# Notebook: an antibody Fv against a bacterial DUF2493 domain-containing protein

Target, DUF2493 domain-containing protein from Bacteria: MKVIIAGSRTIADYNIVKNAIKQSGWLDEITIIVSGGARGVDQLALKFAEDYNITTTVFHPDWKKYRKGAGYKRNVEMANYGDRLIAIQRNFSKGTDHMIETMLKMNKKVFLNQFVWF

Starting VH and VL, each numbered sequentially along its own chain: VH: QVQLVQSGAEVKKPGASVKVSCKASGYTFTSSPINWVRQATGQGLEWMGGMYINNNITGYAQKFQGRVTMTTNTAISTAYMELSSLRSEDTAVYYCVREDLLIVYYKNYYRLDPWGQGTLVTVSS VL: QSVLTQPPSASGTPGQRVTISCSGSSSISDRVGVSWYQQLPGTAPKLLIYSNNNRPSGVPDRFSGSKSGTSASLAIGGLQSEDEADYYCAALDMSGKPRRVFGGGTRLTVL

Modelled complex:
């Protein structure tokens, strides 16, 4: 099962990402971790894959082709590739909202942890 | 069953500090943030700040920045709020309250429940 | 200087329907909506309504909530003398670091 792990760029605590993956109940079914390569959750997901010896696929935005919209186009590419999403979101971040909505439009399952930090 | 029980009433002089305790029971203390809200006599509710206990993340309302400290002792499921440099305007009932952010079918549900019983702090000369 | 504005008072007679308004600014999060709290004299606030229109277990169904645009409303049908209390709306203000904000409160008198 190919699982996208995405979330807010402002989350830097590895334990938050580890706990979300475990709480999803999908850890034993993951064969590939899919990441957008951004700061925060995306990078912590790659660290998790390394620590747990899980294969990764990384989708970088194409800034040459899609200036401001490159992140959103990358999210669509990930949603087509991956089977499910684990999302870790701080303060309703827009990039994470887009990733969630894209998966839900494709009828793909989403596990979501949210925080409204001060 | 889920309860927050606060320490008793306090009488303080201007310039002193007060530390109010809030003991939680009936749920996993570290799983939900604790907020502190005060209410002066005959006045409305005023948010002071809160703490994500598991992450040790605090945030204070601008009005209280520099005078308030929020801490916990997780071994006894207890939250604390300390307010320093007390003035007569700080005379109020101080509440702790649990914050819930719930997700059901990708919809957010947000509430403050339960509330502690309140702690009256009187500041007088 | 509250970002949530409530009328300071409301009144009704037993059996009537009463509404209490809560007007917010555009910085109030639509994502989680508005919650409502009842404070009986000398007691702590109690949750009545969360996320605009959800009623927790144990709250009578004569309490209901709604929201349209930046304005929320608490409705109390079949008004009873024990409903005499202060009522507060609450929300998240997302104009900077998230803040928990309360309306100024509405004192409901049952005549």
């Amino acid at each position: 099962m190919k699982v996208i792990i995405a979330g807010s760029r402002t989350i830097a605590d590895y334990n938050i990402v580890k706990n979300a993956i475990k709480q999803s109940g999908w850890l034993d079914e993951i064969t590939i971790i899919v990441s957008g390569g951004a700061r925060g959750v995306d990078q912590l997901a790659l660290k998790f894959a390394e620590d747990y010896n899980i294969t990764t696929t990384v989708f970088h935005p194409d800034w040459k082709k899609y200036r401001k919209g490159a992140g959103y186009k990358r999210n669509v590419e990930m949603a087509n590739y991956g089977d499910r999403l684990i999302a870790i979101q701080r303060n309703f971040s827009k990039g994470t909202d887009h990733m969630i909505e894209t998966m839900l439009k494709m009828n793909k399952k989403v596990f979501l942890n949210q925080f409204v930090w001060f | 069953q889920v309860q927050l029980v606060q320490s008793g009433a306090e009488v303080k002089k201007p310039g002193a500090s007060v530390k109010v305790s809030c003991k939680a029971s009936g749920y996993t203390f570290t799983s939900s943030p604790i907020n502190w809200v005060r209410q002066a006599t005959g006045q409305g509710l005023e948010w002071m700040g809160g703490m994500y206990i598991n992450n040790n993340i605090t945030g204070y309302a601008q009005k209280f920045q520099g005078r308030v400290t929020m801490t916990t002792n997780t071994a006894i499921s207890t939250a604390y709020m300390e307010l320093s440099s007390l003035r007569s305007e700080d005379t109020a009932v101080y509440y702790c309250v649990r914050e819930d952010l719930l997700i059901v079918y990708y919809k957010n549900y947000y509430r403050l429940d339960p509330w502690g019983q309140g702690t009256l702090v009187t500041v007088s000369s | 200087q509250s970002v949530l504005t409530q009328p300071p008072s409301a009144s009704g007679t037993p059996g009537q329907r009463v509404t209490i308004s809560c007007s917010g600014s555009s910085s109030i999060s639509d994502r989680v909506g508005v919650s409502w709290y009842q404070q009986l004299p000398g007691t702590a606030p109690k949750l009545l309504i969360y996320s605009n229109n959800n009623r927790p277990s144990g709250v009578p169904d004569r309490f209901s909530g709604s929201k349209s645009g930046t304005s929320a409303s608490l409705a109390i049908g079949g008004l009873q003398s024990e409903d005499e209390a202060d009522y507060y709306c609450a929300a998240l203000d997302m104009s900077g670091k998230p803040r928990r904000v309360f309306g100024g409160g509405t004192r409901l008198t049952v005549l």

Every structure and every change in binding here is computed by a structure prediction model; nothing is measured in the lab.

## CDR-H1, CDR-H2 and CDR-L3

Trial 1. Here's what N to R at position 55 of VH, together with K to H at position 97 of VL, does to this binder: it is predicted to lower affinity by a large margin. The parent sequence stays. In the parent, VH N55 (CDR-H2) only brushes target I16, while VL K97 (CDR-L3) lies against target F118. With both edits in, the model no longer places the complex with confidence, so no contacts can explain the drop or divide it between the two.

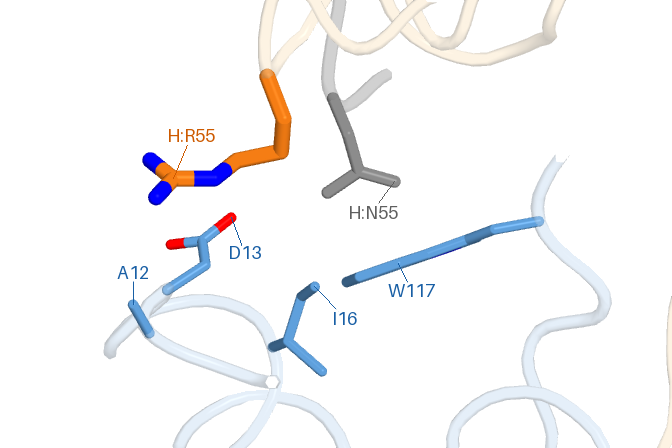
VH N to R at position 55, with the old side chain gray, the new one orange, and target residues A12, D13, I16 and W117 blue. In every panel, a dashed line is a polar contact in that particular model; the discussion ignores those that don't recur across predictions.

Trial 2. For binding to the target, S to R at position 31 of VH is predicted to be neutral, and the parent sequence stays. S31 sits in CDR-H1 and has no steady contact with the target. R31 has none either. A long, charged side chain probably changes little when it finds no partner.

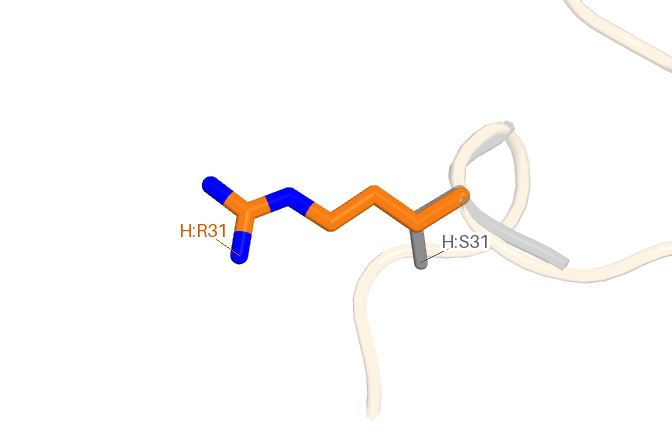
VH S to R at position 31, the old binder laid onto the new pose, with no target residue close enough to be drawn.

Trial 3. Once P to L at position 98 of VL is in the sequence, affinity is expected to be lower, so the parent sequence stays. P98, in CDR-L3, packs against target N91, V116 and W117. L98 holds none of these steadily, although VH Y105 picks up target L104. The edit is alone, so the predicted loss belongs to it, and the missing contacts are its likely cause. Leucine is just as greasy as proline, so hydrophobicity alone does not seem to be enough here.

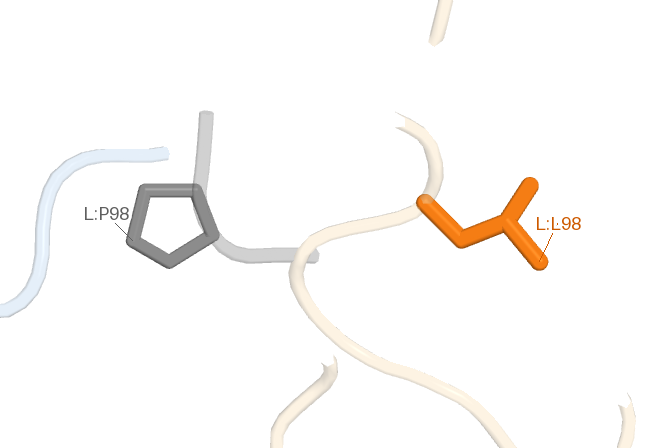
VL P to L at position 98, the old binder laid onto the new pose, with no target residue close enough to be drawn.

## CDR-H2 with CDR-H3 and CDR-L1

Trial 4. Here's what N to G at position 55 and E to Q at position 99, both in VH, do to this binder: they are predicted to lower affinity. The parent sequence stays. N55 grazes target I16; G55 grazes D13 and N19 instead. In CDR-H3, E99 has no steady contact, whereas Q99 packs on target W117. Nearby, VH N54 gains N19, but VH I103 lets go of L112. That lost hydrophobic contact may contribute, though the pair leaves the blame undivided.

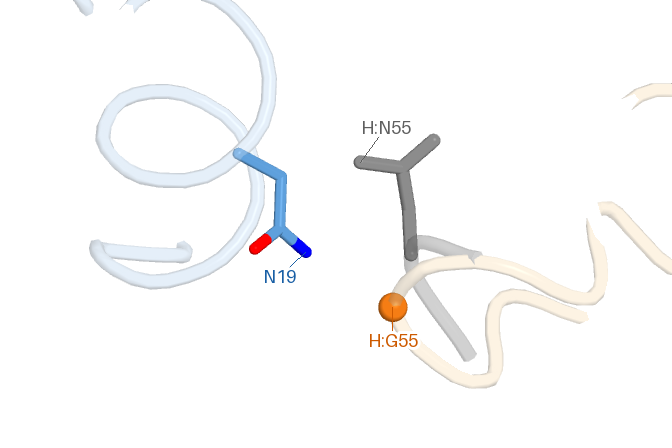
VH N to G at position 55, the old binder laid onto the new pose, with target residue N19 drawn.

Trial 5. For binding to the target, T to G at position 58 of VH with R to H at position 31 of VL is predicted to be neutral. The parent sequence stays. VH T58 (CDR-H2) skims target F118, and G58 skims W117. VL R31 (CDR-L1) packs on target F92 and forms a salt bridge with D97; H31 keeps F92 and makes a hydrogen bond to D97. Histidine is aromatic and polar, so it can plausibly stand in for arginine at this spot.

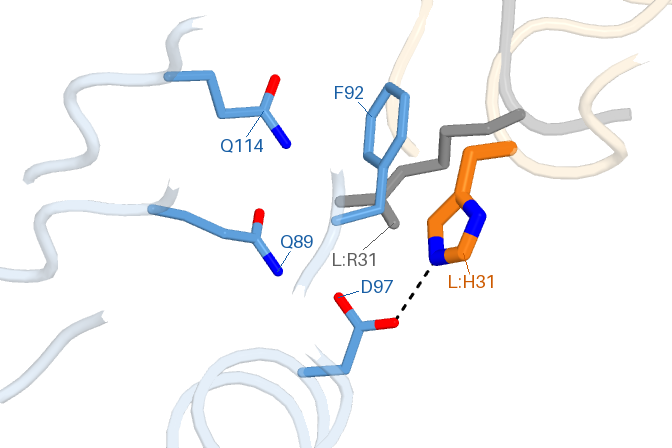
VL R to H at position 31, with target residues Q89, F92, D97 and Q114 drawn.

Trial 6. Once G to V at position 59 of VH is in the sequence, affinity is expected to be lower, and the parent sequence stays. G59, in CDR-H2, has no steady contact, while V59 packs on target W117. A gained hydrophobic contact would normally look helpful, so the contacts do not explain this result.

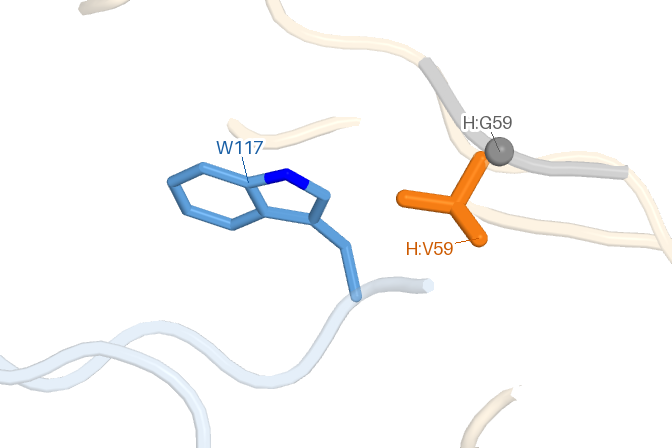
VH G to V at position 59, the old binder laid onto the new pose, with target residue W117 drawn.

## CDR-L3 beside the heavy chain

Trial 7. Here's what I to H at position 57 of VH and R to Y at position 100 of VL do to this binder: they are predicted to leave affinity about unchanged. The parent sequence stays. VH I57 (CDR-H2) packs on target W117; H57 moves to D13, I16 and F118, with a hydrogen bond to D13. VL R100 (CDR-L3) hydrogen-bonds to the backbone of V116, while Y100 packs on W117. VH P33 also reaches W117, and VH N55 reaches I16 and N19. Against that, VL M94 loses F92, and VL P98 loses N91 and V116. Gains and losses may simply offset each other.

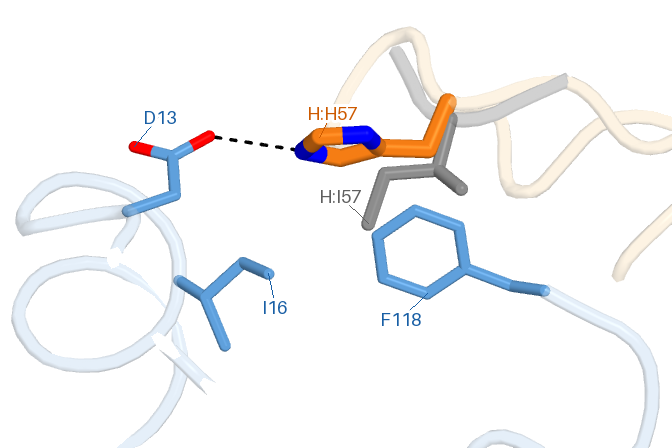
VH I to H at position 57, the old binder laid onto the new pose, with target residues D13, I16 and F118 drawn.

Trial 8. For binding to the target, S to R at position 31 of VH with R to F at position 100 of VL is predicted to be beneficial. Both edits are carried forward. VH R31 now brushes target Q23, and VL F100 trades the hydrogen bond to V116's backbone for packing on W117. VH Y52 and E99 each add a hydrogen bond to W117, Y52 through the target's backbone. The same VL contacts disappear as in trial 7. Aromatic packing on W117 may help, but F100 is not tested alone; R31 by itself is predicted neutral in trial 2.

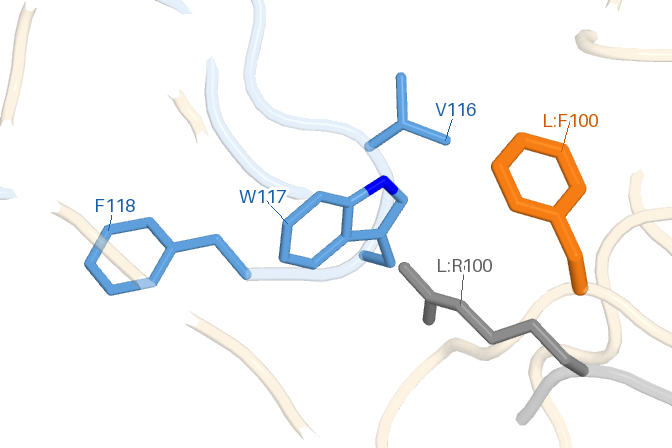
VL R to F at position 100, with target residues V116, W117 and F118 drawn.

## CDR-H3, CDR-H1 and CDR-H2

Trial 9. Once N to L at position 108 of VH is in the sequence, affinity is expected to be higher, and L108 joins the parent sequence. N108, in CDR-H3, only skims target F92, L112 and Q114; L108 packs firmly on L112. VH N35 gains a hydrogen bond to W117, and VH Y105 packs on K105. This edit stands alone, so the credit is its own, probably because an aliphatic side chain suits L112 better than a polar one.

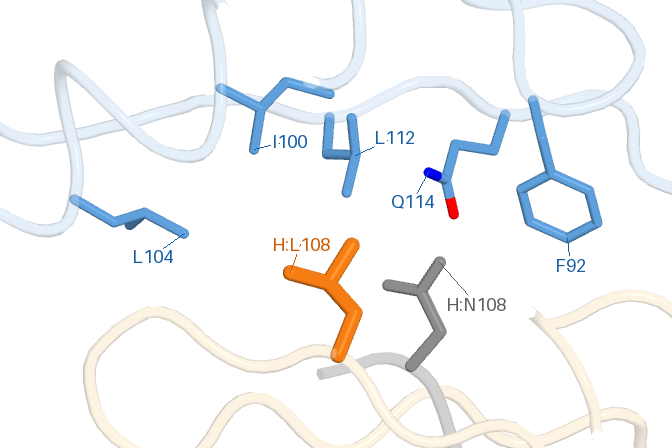
VH N to L at position 108, with target residues F92, I100, L104, L112 and Q114 drawn.

Trial 10. Here's what R to S at position 31 and G to K at position 50, both in VH, do to this binder: they are predicted to lower affinity by a large margin. The parent sequence stays. R31 brushes target F111, and S31 touches nothing steadily. In CDR-H2, G50 grazes W117, and K50 grazes V116. L108 gains I100, while VL L92 and P98 gain F92 and V116, yet VH N35 and Y52 lose their hydrogen bonds to W117, and Y52 its packing there. Bulky, charged K50 may disturb that cluster, but the pair does not prove it.

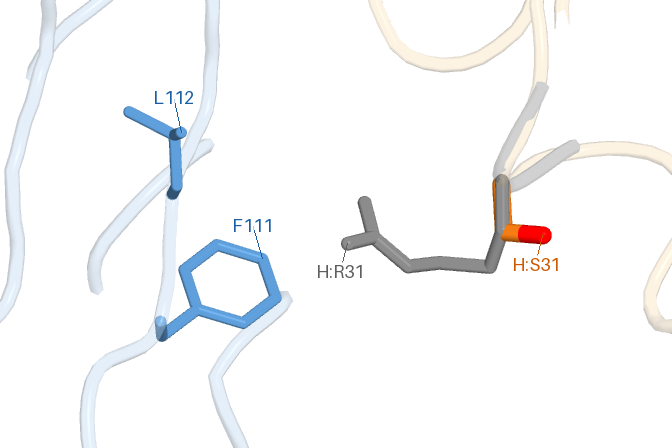
VH R to S at position 31, with target residues F111 and L112 drawn.

Trial 11. For binding to the target, Y to R at position 52 of VH is predicted to be strongly detrimental, so the parent sequence stays. Y52 (CDR-H2) packs on target F115, W117 and F118 and hydrogen-bonds to the backbone of V116 and W117. R52 packs on Q114, V116 and W117 but loses both hydrogen bonds and the two phenylalanines. VH N35 also gives up its hydrogen bond to W117. Arginine is probably a poor substitute for an aromatic ring among these aromatic residues.

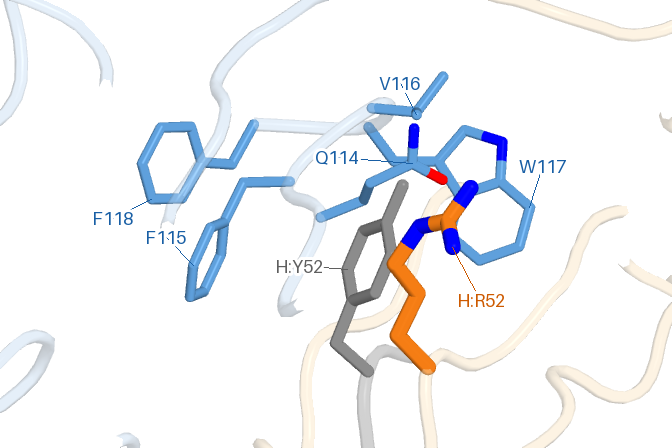
VH Y to R at position 52, with target residues Q114, F115, V116, W117 and F118 drawn.

Trial 12. Once I to M at position 57 of VH and K to Y at position 97 of VL are in the sequence, affinity is expected to be lower. The parent sequence stays. M57 packs on the same target residues as I57: I16, F115 and F118. VL K97 grazes W117, and Y97 has no steady contact. The larger shifts are in CDR-H3, where L101 gains Q114, but Y105 loses K105, Y106 loses E101 and Y110 loses its hydrogen bond to Q114. The contacts at the edited positions do not account for the result.

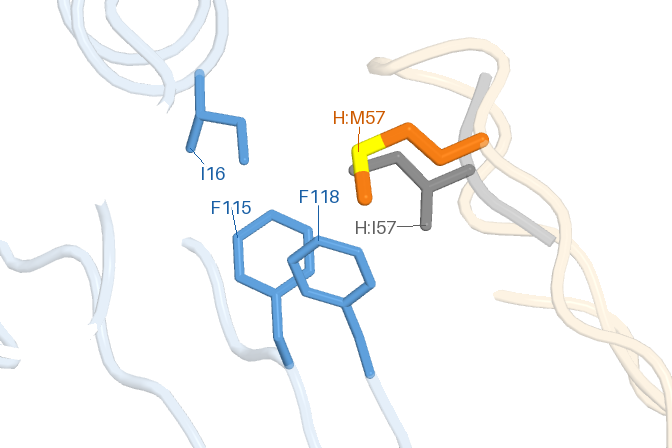
VH I to M at position 57, with target residues I16, F115 and F118 drawn.

Trial 13. Here's what R to W at position 31 and Y to T at position 105, both in VH, do to this binder: they are predicted to lower affinity by a large margin. The parent sequence stays. W31 packs on target Q23, where R31 had brushed F111. In CDR-H3, Y105 packs on K105, but T105 reaches nothing steadily, and Y106 loses E101. Smaller threonine may simply fall short, though W31 could matter as much.

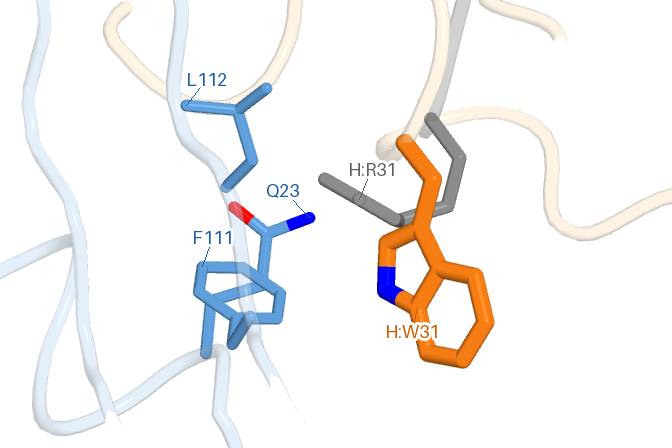
VH R to W at position 31, with target residues Q23, F111 and L112 drawn.

Trial 14. For binding to the target, N to D at position 55 with Y to L at position 110, both in VH, is predicted to be beneficial. Both edits join the parent sequence. D55 packs on target F115 just as N55 does. In CDR-H3, L110 keeps Y110's packing on F92 and V116 but drops Q114, including a hydrogen bond. R31 gains a hydrogen bond to N113, and L101 packs on F92 and Q114, while Y105 and Y106 lose K105 and E101. Leucine plausibly suits the hydrophobic F92 and V116, but the pair shares the credit.

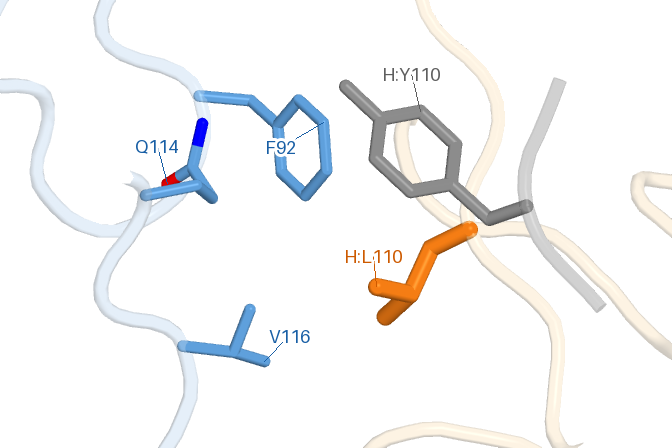
VH Y to L at position 110, with target residues F92, Q114 and V116 drawn.

Trial 15. Once E to S at position 99 of VH and K to H at position 97 of VL are in the sequence, affinity is expected to be much lower. The parent sequence stays. E99 hydrogen-bonds to target W117, which S99 only grazes; VL K97 grazes W117, and H97 has no steady contact. VH R31 also loses F111, L112 and N113. New contacts from VH P33, I57 and I103 do not make up for this in the prediction. Serine is probably too short to replace glutamate, but H97 may share the blame.

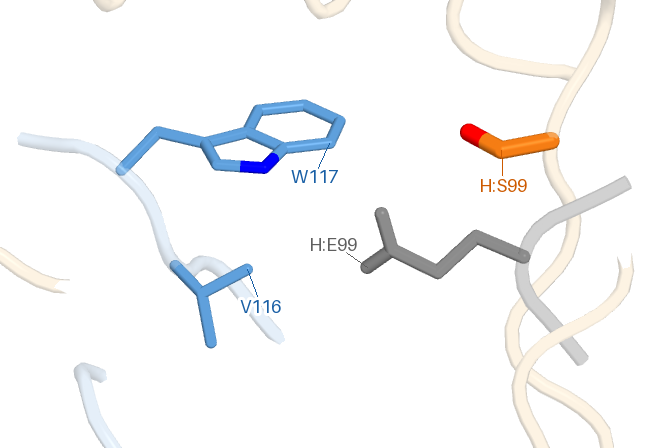
VH E to S at position 99, with target residues V116 and W117 drawn.

## The final Fv

The overall best is the parent sequence after trial 14, with R31, D55, L108 and L110 in VH and F100 in VL. Its affinity is predicted to be far higher than the starting design's.

Final VH and VL: VH: QVQLVQSGAEVKKPGASVKVSCKASGYTFTRSPINWVRQATGQGLEWMGGMYINDNITGYAQKFQGRVTMTTNTAISTAYMELSSLRSEDTAVYYCVREDLLIVYYKLYLRLDPWGQGTLVTVSS VL: QSVLTQPPSASGTPGQRVTISCSGSSSISDRVGVSWYQQLPGTAPKLLIYSNNNRPSGVPDRFSGSKSGTSASLAIGGLQSEDEADYYCAALDMSGKPRFVFGGGTRLTVL

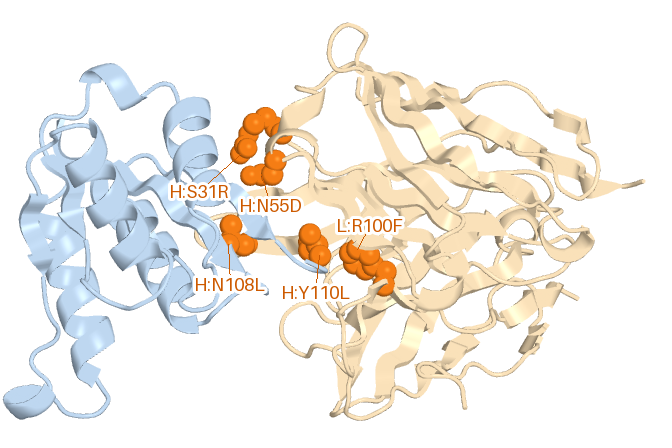
The whole final complex, with the target pale blue, the binder pale orange, and the side chains that differ from the start shown as orange spheres.

## What this target wants from a binder

The predictions favor a binder that surrounds the target's aromatic tail, F115 to F118, and also covers F92 and L112. VH position 52 calls for an aromatic side chain that can also hydrogen-bond: replacing Y52 with arginine alone is predicted to be very costly. VH position 108 favors an aliphatic side chain, the clearest single gain. VL P98 is best kept, since leucine there loses its contacts.

Other lessons are less certain because edits came together. Leucine at VH 110 and phenylalanine at VL 100 appear in predicted gains, which fits hydrophobic packing on F92, V116 and W117. Glutamate at VH 99 looks worth keeping for its hydrogen bond to W117, as glutamine and serine both appear in predicted losses. At VH 31, arginine is neutral alone in the starting design but makes several polar contacts in the final one; serine and tryptophan later appear in large predicted losses. At VL 31, a side chain that can pack on F92 and pair with D97 seems sufficient, whether arginine or histidine.

The predictions advise against valine at VH 59 and, more tentatively, lysine at VH 50, arginine or glycine at VH 55, and histidine or tyrosine at VL 97. An added contact is not a reliable sign of a gain: V59 packs on W117 and is still predicted to bind less well.